# Nanobody replacements against a Tenacibaculum adenosylmethionine decarboxylase

This largely helical site on adenosylmethionine decarboxylase, from an unclassified Tenacibaculum, sets nonpolar side chains among acidic ones. A binder has to cover the first kind without stranding the second, because a carboxylate is costly to take out of water unless it finds a polar partner.

Target sequence, possibly a single domain of the enzyme: MKRLGYHGLWEINDSPSELLKFEKTIKPFMDAVADTANLTVLSRNFKQFSPYGVTGVFLLSESHLSIHTWPEHGYAALDLFSCKKFNASLIKELIKEHFETETIVFTSIERGLIDRLELKSQ

Starting nanobody: QVQLQESGGGLVQPGGSLRLSCAASGSKRPFYRMGWYRQAPGKQRELVAAINKFGKTDYADSVKGRFTISRDNAKNTVYLQMNSLKPEDTAVYYCTAFSFRTGILYWGQGTQVTVSS

Structure prediction before any mutation:
């Protein structure tokens, strides 16, 4: 079955709140993810919320990488959509190091399943 | 406190080889990215080679095929094997280490490499 993209979703739980508060901490992590996954960053946009919390979005050559943090819950959502396969295990290691947590739930979704064989295989 | 200790510089003839080493102390975890910059007299400092903790490398075009960067994460140490050295490789070589947790790029004090007949 052909797919057009790979969508990785990481639920990052139990992170110390200080690591989730500010863009200056989140941006280097996002850059490391893009570097590790061999992604080409076209633009970087961040919103620093008051008093704390960050949304970051990287536009990639063929996809996007995003993060949303909730310091008050020790939680962040990391989202990578890429037309190229990526090594989720290496990204997990970056998460563990940066966010100082082992409580990470990963979901992988294949997107753009354009082969409509479901109707034929009833 | 993070400290970078370079070693292995010196004088070598053209076509010769040197191996630079840089040990990082003051961090319990491997740095995400370690590397080498160089600065020749009267020139701007330039990237020579870098390697991330997963082994991905970057090289300046001028050294590709002649220099090899490697690292030992357990020792928090980075190495630069320099082969087929040319006079234009003469420079002070600076070790660097980047921590994405702090966002800080750390620098060593530099080691002189001189390629001369």
């Amino acid at each position: 079955m052909k797919r057009l993209g790979y969508h990785g979703l990481w639920e990052i739980n139990d992170s110390p709140s200080e690591l989730l508060k500010f863009e200056k901490t989140i941006k280097p992590f996002m850059d490391a993810v893009a570097d590790t996954a061999n992604l080409t960053v076209l633009s970087r946009n961040f919103k620093q919320f008051s008093p704390y919390g960050v949304t970051g979005v990287f536009l990639l050559s063929e996809s996007h990488l995003s993060i949303h943090t909730w310091p008050e819950h020790g939680y962040a959502a990391l989202d990578l959509f890429s037309c190229k396969k990526f090594n989720a295990s290496l990204i997990k290691e970056l998460i563990k190091e940066h966010f100082e947590t082992e409580t990470i739930v990963f979901t992988s979704i294949e997107r753009g399943l354009i082969d409509r064989l479901e109707l034929k295989s009833q | 406190q993070v400290q970078l200790q370079e070693s292995g510089g010196g004088l070598v003839q053209p076509g010769g080889s040197l191996r630079l080493s840089c040990a990082a102390s003051g961090s319990k975890r491997p740095f995400y990215r370690m590397g080498w910059y160089r600065q020749a007299p009267g020139k701007q400092r330039e990237l020579v080679a870098a390697i991330n903790k997963f082994g991905k490398t970057d090289y300046a075009d001028s050294v590709k095929g002649r220099f090899t960067i490697s690292r030992d994460n357990a020792k928090n140490t980075v190495y630069l094997q320099m082969n087929s050295l040319k006079p234009e490789d003469t420079a002070v070589y600076y070790c660097t280490a980047f921590s994405f947790r702090t966002g800080i790029l750390y620098w060593g004090q530099g080691t002189q490499v001189t390629v001369s007949s």

Numbering runs sequentially along each chain, with no antibody scheme. Structures and outcomes are computed, not measured, and each change in binding reflects how a structure prediction model scores that variant's interface.

At the start, the binder's Tyr32 (CDR1), Phe54 (CDR2) and Phe100 (CDR3) cover target residues including Pro28, Ala32, Leu90 and Leu94. Its Lys56, Lys53 and Arg101 form salt bridges with the target's Asp35, Glu97 and Glu100, respectively. Each trial modifies the reference, the best design so far, and is compared with it.

## Trial 1: Y32F+R33K+F54L

Y32F+R33K+F54L is far less likely to bind, by the model, and is dropped. In the reference, the binder's Tyr32 hydrogen-bonds to the target's Asp35, Thr36 and Ala32 backbone, while Arg33 only grazes Asp35. The binder's Phe54 lies against target Thr36, Leu90 and Leu94. Losing a hydroxyl and a ring could each be costly, but the variant has no reliable pose to inspect.

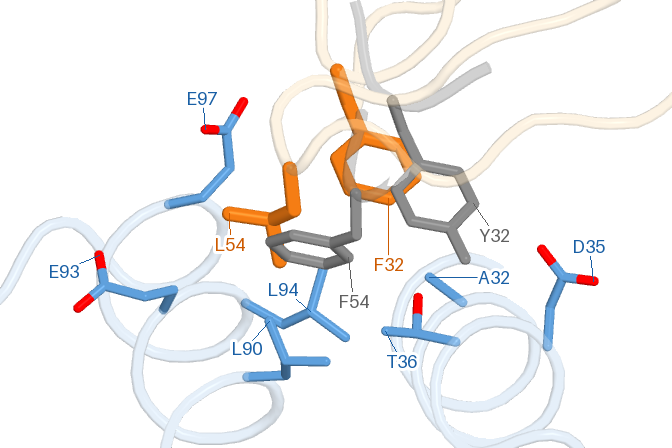
Y32F and F54L near target Ala32, Asp35, Thr36, Leu90 and Leu94, with old side chains gray, new ones orange and target residues blue. In every panel, a dashed line is a polar contact in that particular model; the discussion ignores those that don't recur across predictions.

## Trial 2: F100I

F100I is predicted to improve binding and becomes the reference. The binder's Phe100 spans target Pro28, Ala32, Leu94, Glu97 and His98, whereas isoleucine keeps only Pro28, Ala32 and His98. The lost contacts do not explain a gain, though a compact aliphatic group may sit more easily against these helices.

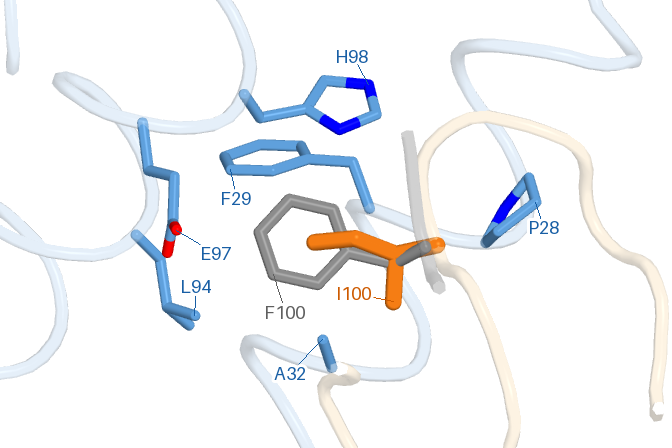
F100I beside target Pro28, Ala32, Leu94, Glu97 and His98.

## Trial 3: F54M

By the score, F54M is greatly inferior, so Phe54 stays. The binder's ring rests on target Thr36, Leu90, Glu93 and Leu94, and with methionine the model cannot place the nanobody confidently. Hydrophobicity alone seems insufficient here, perhaps because a flexible chain lacks the ring's broad, rigid face.

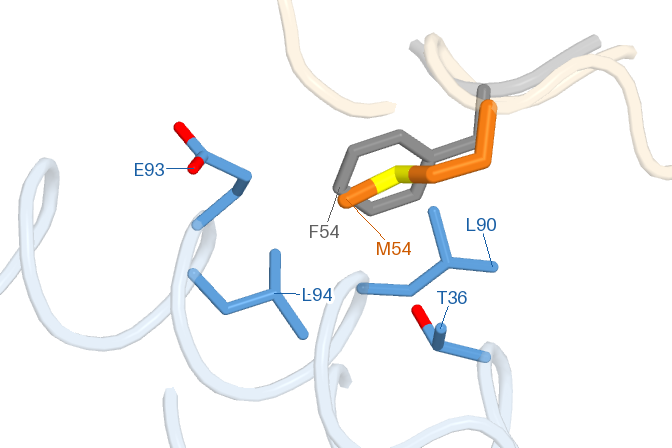
F54M beside target Thr36, Leu90, Glu93 and Leu94.

## Trial 4: P30R

P30R leaves predicted binding about the same and is not kept. Like the proline, the binder's Arg30 only brushes target Glu97, while neighboring Arg29 loses a hydrogen bond to that glutamate's backbone. Putting a positive charge near an acid does not guarantee a salt bridge.

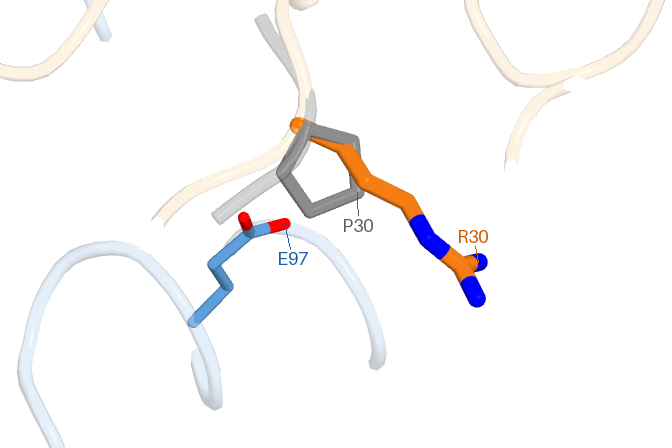
P30R near target Glu97.

## Trial 5: R33Y

R33Y is more likely to bind, by the model, and is carried forward. The binder's Arg33 has no lasting contact, but Tyr33 both lies against target Asp35 and hydrogen-bonds to it. That pairing of ring and hydroxyl plausibly explains the gain. Elsewhere, the binder's Arg101 settles against target Glu100, and Arg29 loses its bond to the Glu97 backbone.

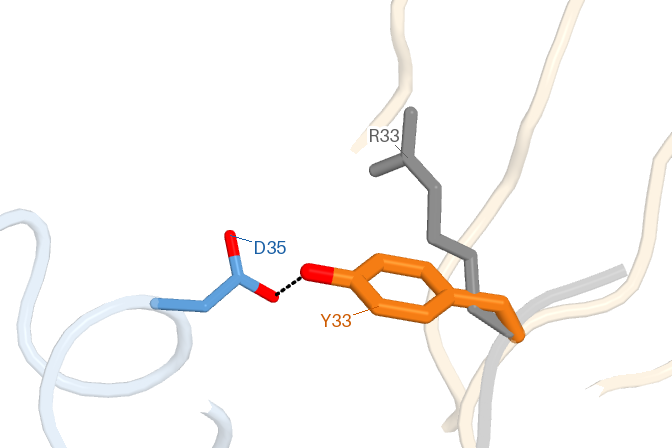
R33Y beside target Asp35.

## Trial 6: R29K+N52K+I100R+R101I

R29K+N52K+I100R+R101I is predicted to impair binding severely and is discarded. In the reference, the binder's Arg29 touches target Glu97, Asn52 hydrogen-bonds to Asp35, and Arg101 pairs with Glu100. No dependable pose emerges for the variant. Putting arginine where the binder's Ile100 meets nonpolar target Pro28 and Ala32 is a likely liability, though it is not tested separately.

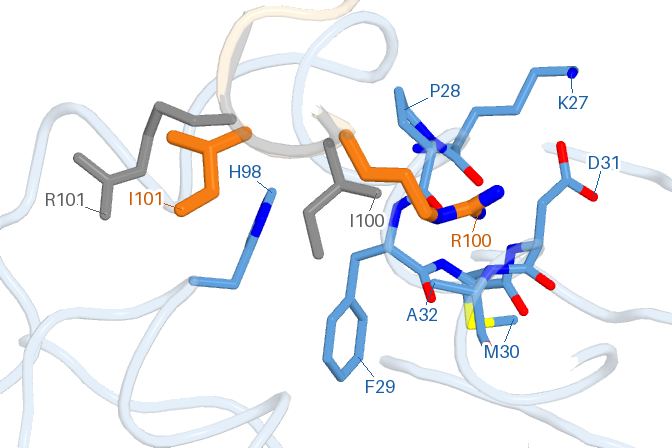
I100R and R101I, laid onto the reference pose, near target Pro28, Asp31, Ala32 and His98.

## Trial 7: R29K+F54W

R29K+F54W is level with the reference by the score, and neither replacement is kept. The binder's Trp54 preserves phenylalanine's packing on target Thr36, Leu90 and Leu94 and adds a hydrogen bond to Thr36. Its Lys29, however, only skims target Glu97, where arginine rested more fully. A gain and a loss may cancel, or both may be negligible.

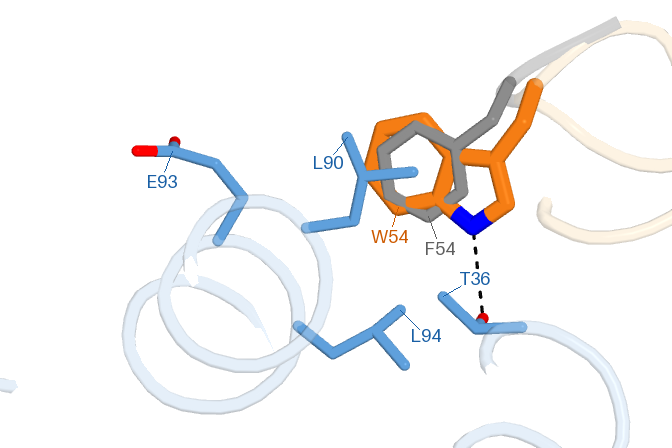
F54W beside target Thr36, Leu90, Glu93 and Leu94.

## Trial 8: P30R+F54Y+R101N

The model finds P30R+F54Y+R101N much less likely to bind, and the reference stands. No pose is trustworthy. P30R alone was neutral, which points toward the other replacements. The binder's Tyr54 could push a hydroxyl against the target's leucines, and Asn101 cannot reproduce arginine's salt bridge to target Glu100. Their effects cannot be separated.

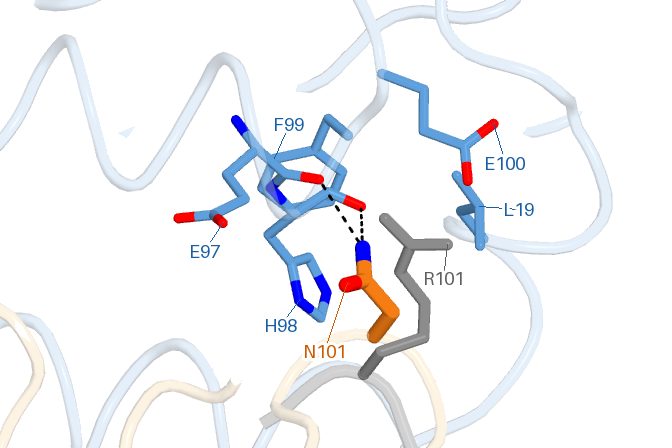
R101N near target Leu19, Glu97, His98 and Glu100.

## Trial 9: P30T+F54W

P30T+F54W is superior by the score, and both replacements enter the reference. The binder's Trp54 again adds a hydrogen bond to target Thr36 while covering Leu90 and Leu94, a fitting role for a large ring with an NH donor. Its Thr30, like proline, scarcely reaches target Glu97. Tryptophan provides the visible change, but it brought no net gain alongside R29K, so removing proline may also matter.

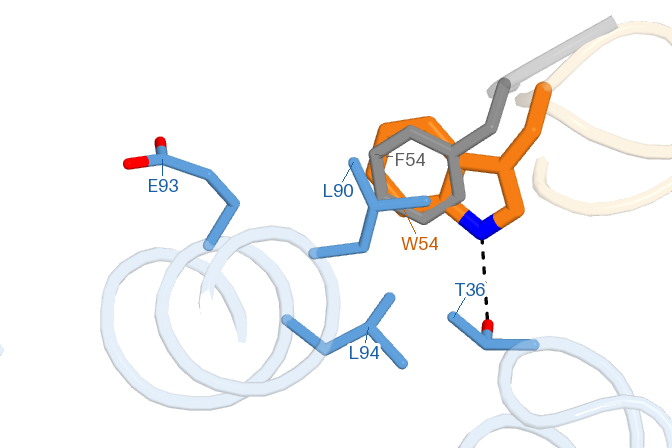
F54W against target Thr36, Leu90, Glu93 and Leu94.

## Trial 10: T30I

With T30I, predicted binding is essentially unchanged, and threonine stays. Either binder residue makes only glancing contact with target Glu97, so the threonine hydroxyl appears to contribute little.

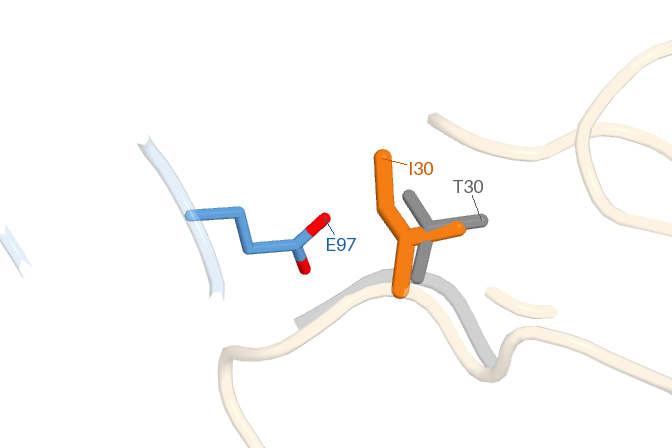
T30I near target Glu97.

## Trial 11: Y32I+Y33F+F98P

Y32I+Y33F+F98P is far inferior by the score and is set aside. It strips the hydroxyls from the binder's Tyr32 and Tyr33, which both hydrogen-bond to target Asp35, and removes the ring that lies on target Ala32 and Leu94. The binder's Phe98 only brushes target Pro28, but proline could distort CDR3. With no convincing pose, any of these may be responsible.

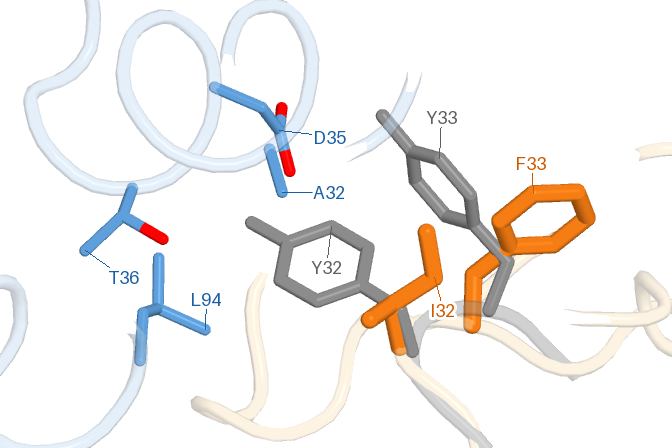
Y32I and Y33F, laid onto the reference pose, near target Ala32, Asp35, Thr36 and Leu94.

## Trial 12: Y33R+I100L

Y33R+I100L is predicted to impair binding and is not adopted. The binder's Leu100 covers target Pro28 and Ala32 just as isoleucine does, but Arg33 gives up the tyrosine's packing and hydrogen bond with target Asp35. This mirrors trial 5, making position 33 the probable cause.

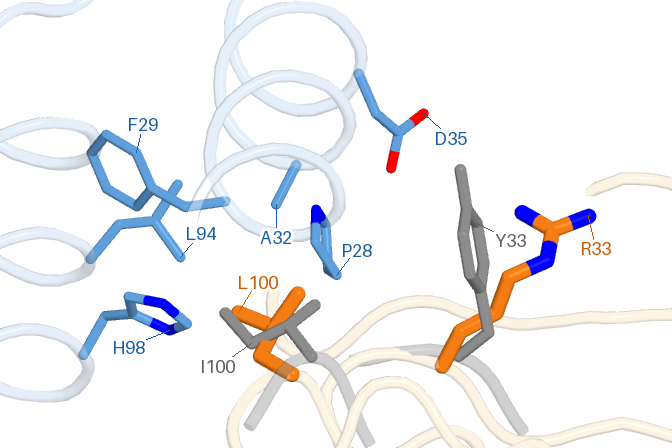
I100L and Y33R near target Pro28, Ala32, Asp35, Leu94 and His98.

## Trial 13: T30R+K53L+I100L

By the model, T30R+K53L+I100L is more likely to bind, and it becomes the reference. The binder's Arg30 now forms a salt bridge with target Glu97 and hydrogen-bonds to it through its own backbone. Leu53 surrenders the lysine's salt bridge to that same glutamate, while Leu100 keeps the packing on target Pro28 and Ala32.

Arg30 made no such bridge in trial 4, with Lys53 present, so the binder's two cations may compete for one acid. Other positions have changed since then, and no single replacement can be credited.

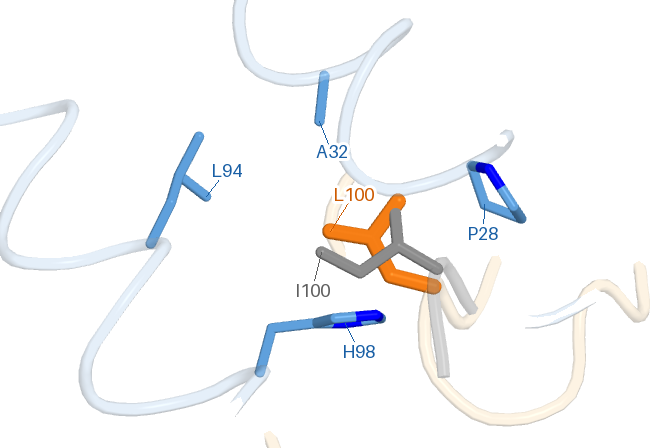
I100L beside target Pro28, Ala32, Leu94 and His98.

## Trial 14: R29K+F31I

R29K+F31I makes no clear difference to the score and is not retained. The binder's Lys29 keeps the salt bridge that Arg29 now makes with target Glu100, and adds packing and a hydrogen bond to the backbone at Glu97. Binder position 31 stays clear of the target with either residue. Both cations seem adequate at position 29.

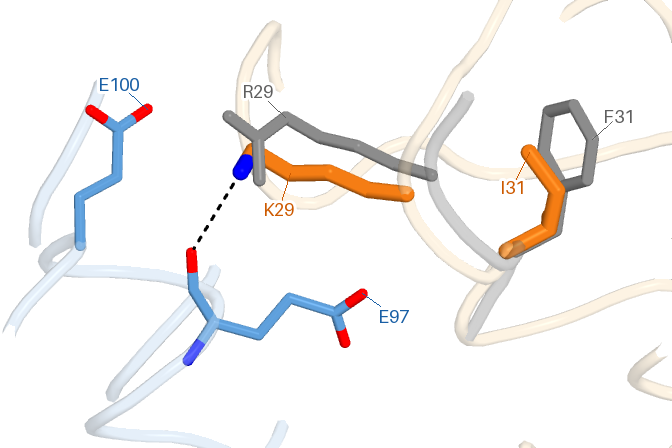
R29K and F31I, with target Glu97 and Glu100.

## Trial 15: S99A+L105T

S99A+L105T is about as likely to bind as the reference, by the model, and is left behind. Neither CDR3 position holds a steady target contact before or after, consistent with the flat result. The binder's Arg101 gains packing against target Glu100 without apparent benefit.

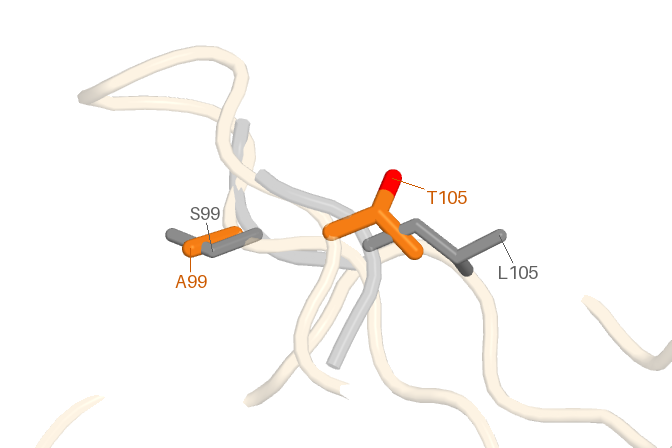
S99A and L105T, with no target residue close enough to draw.

## Trial 16: L100I+R101S

Predicted binding holds roughly steady with L100I+R101S, so the reference is unchanged. The binder's Ile100 adds target His98 to its contacts, while Ser101 loses arginine's salt bridge to target Glu100 and its bonds to the Glu97 and His98 backbone. The binder's Arg29 moves against Glu97 and Glu100, and Lys56 loses a bond to the Asp35 backbone. Arg101 looks dispensable here, perhaps because Arg29 also serves Glu100.

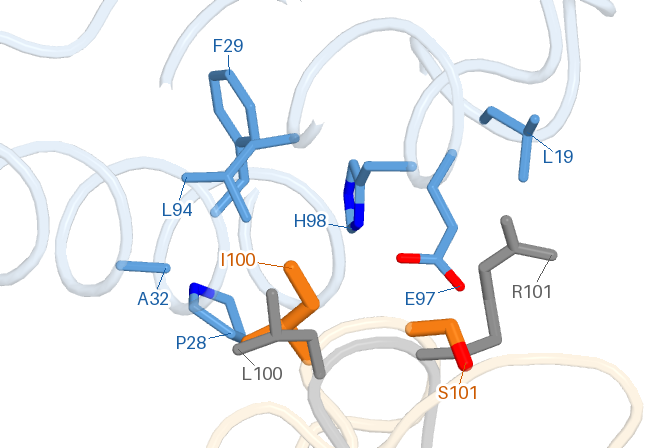
L100I and R101S near target Pro28, Ala32, Glu97 and His98.

## Trial 17: R29K+S99A+R101H+I104E

R29K+S99A+R101H+I104E is predicted to improve binding and is adopted. The binder's Lys29 keeps the salt bridge to target Glu100 and lies against both Glu97 and Glu100, while Arg30 gains packing on Glu97. His101 gives up arginine's polar contacts and only grazes target His98, and Ala99 and Glu104 make no steady contact. Fewer cations may ease crowding around the target's glutamates, but the contacts do not settle which replacement helps.

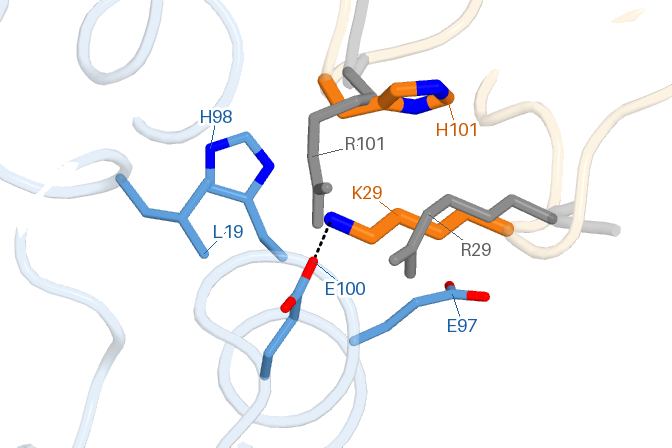
R29K and R101H near target Leu19, Glu97, His98 and Glu100.

## The final design

The trial 17 variant is the best overall and is far more likely to bind than the start, by the model, with a confidently predicted interface. It carries R29K+P30R+R33Y+K53L+F54W+S99A+F100L+R101H+I104E.

Final sequence: QVQLQESGGGLVQPGGSLRLSCAASGSKKRFYYMGWYRQAPGKQRELVAAINLWGKTDYADSVKGRFTISRDNAKNTVYLQMNSLKPEDTAVYYCTAFALHTGELYWGQGTQVTVSS

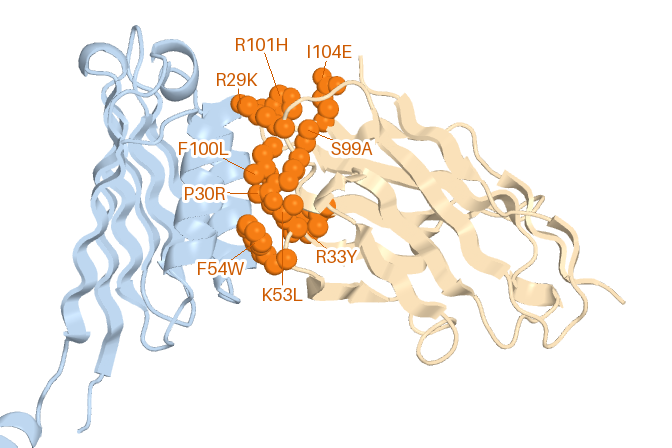
The whole final complex, with the target pale blue, the binder pale orange and side chains that differ from the start as orange spheres.

## What this target wants from a binder

The predictions favor tyrosines at binder positions 32 and 33, where they combine packing with hydrogen bonds to target Asp35. Tyr32 also engages target Ala32, Thr36 and Leu94, although it is never replaced alone. The binder's Asn52 and Lys56 complete the polar network around Asp35.

Over the target's Thr36, Leu90 and Leu94, the model prefers phenylalanine or tryptophan at binder position 54, with tryptophan adding a hydrogen bond. At binder position 100, it favors isoleucine or leucine against target Pro28 and Ala32.

Along the acidic edge, placement of charge appears to matter more than quantity. The binder's final Arg30 bridges target Glu93 and Glu97, and Lys29 pairs with Glu100. In that setting, cations at binder positions 53 and 101 are not needed.

The clearest choices to avoid in the binder are methionine at 54 and arginine at 33. Removing the Tyr32 hydroxyl, placing leucine or tyrosine at 54, and putting a charge at 100 also warrant caution, though their large predicted losses arise only in combination with other replacements.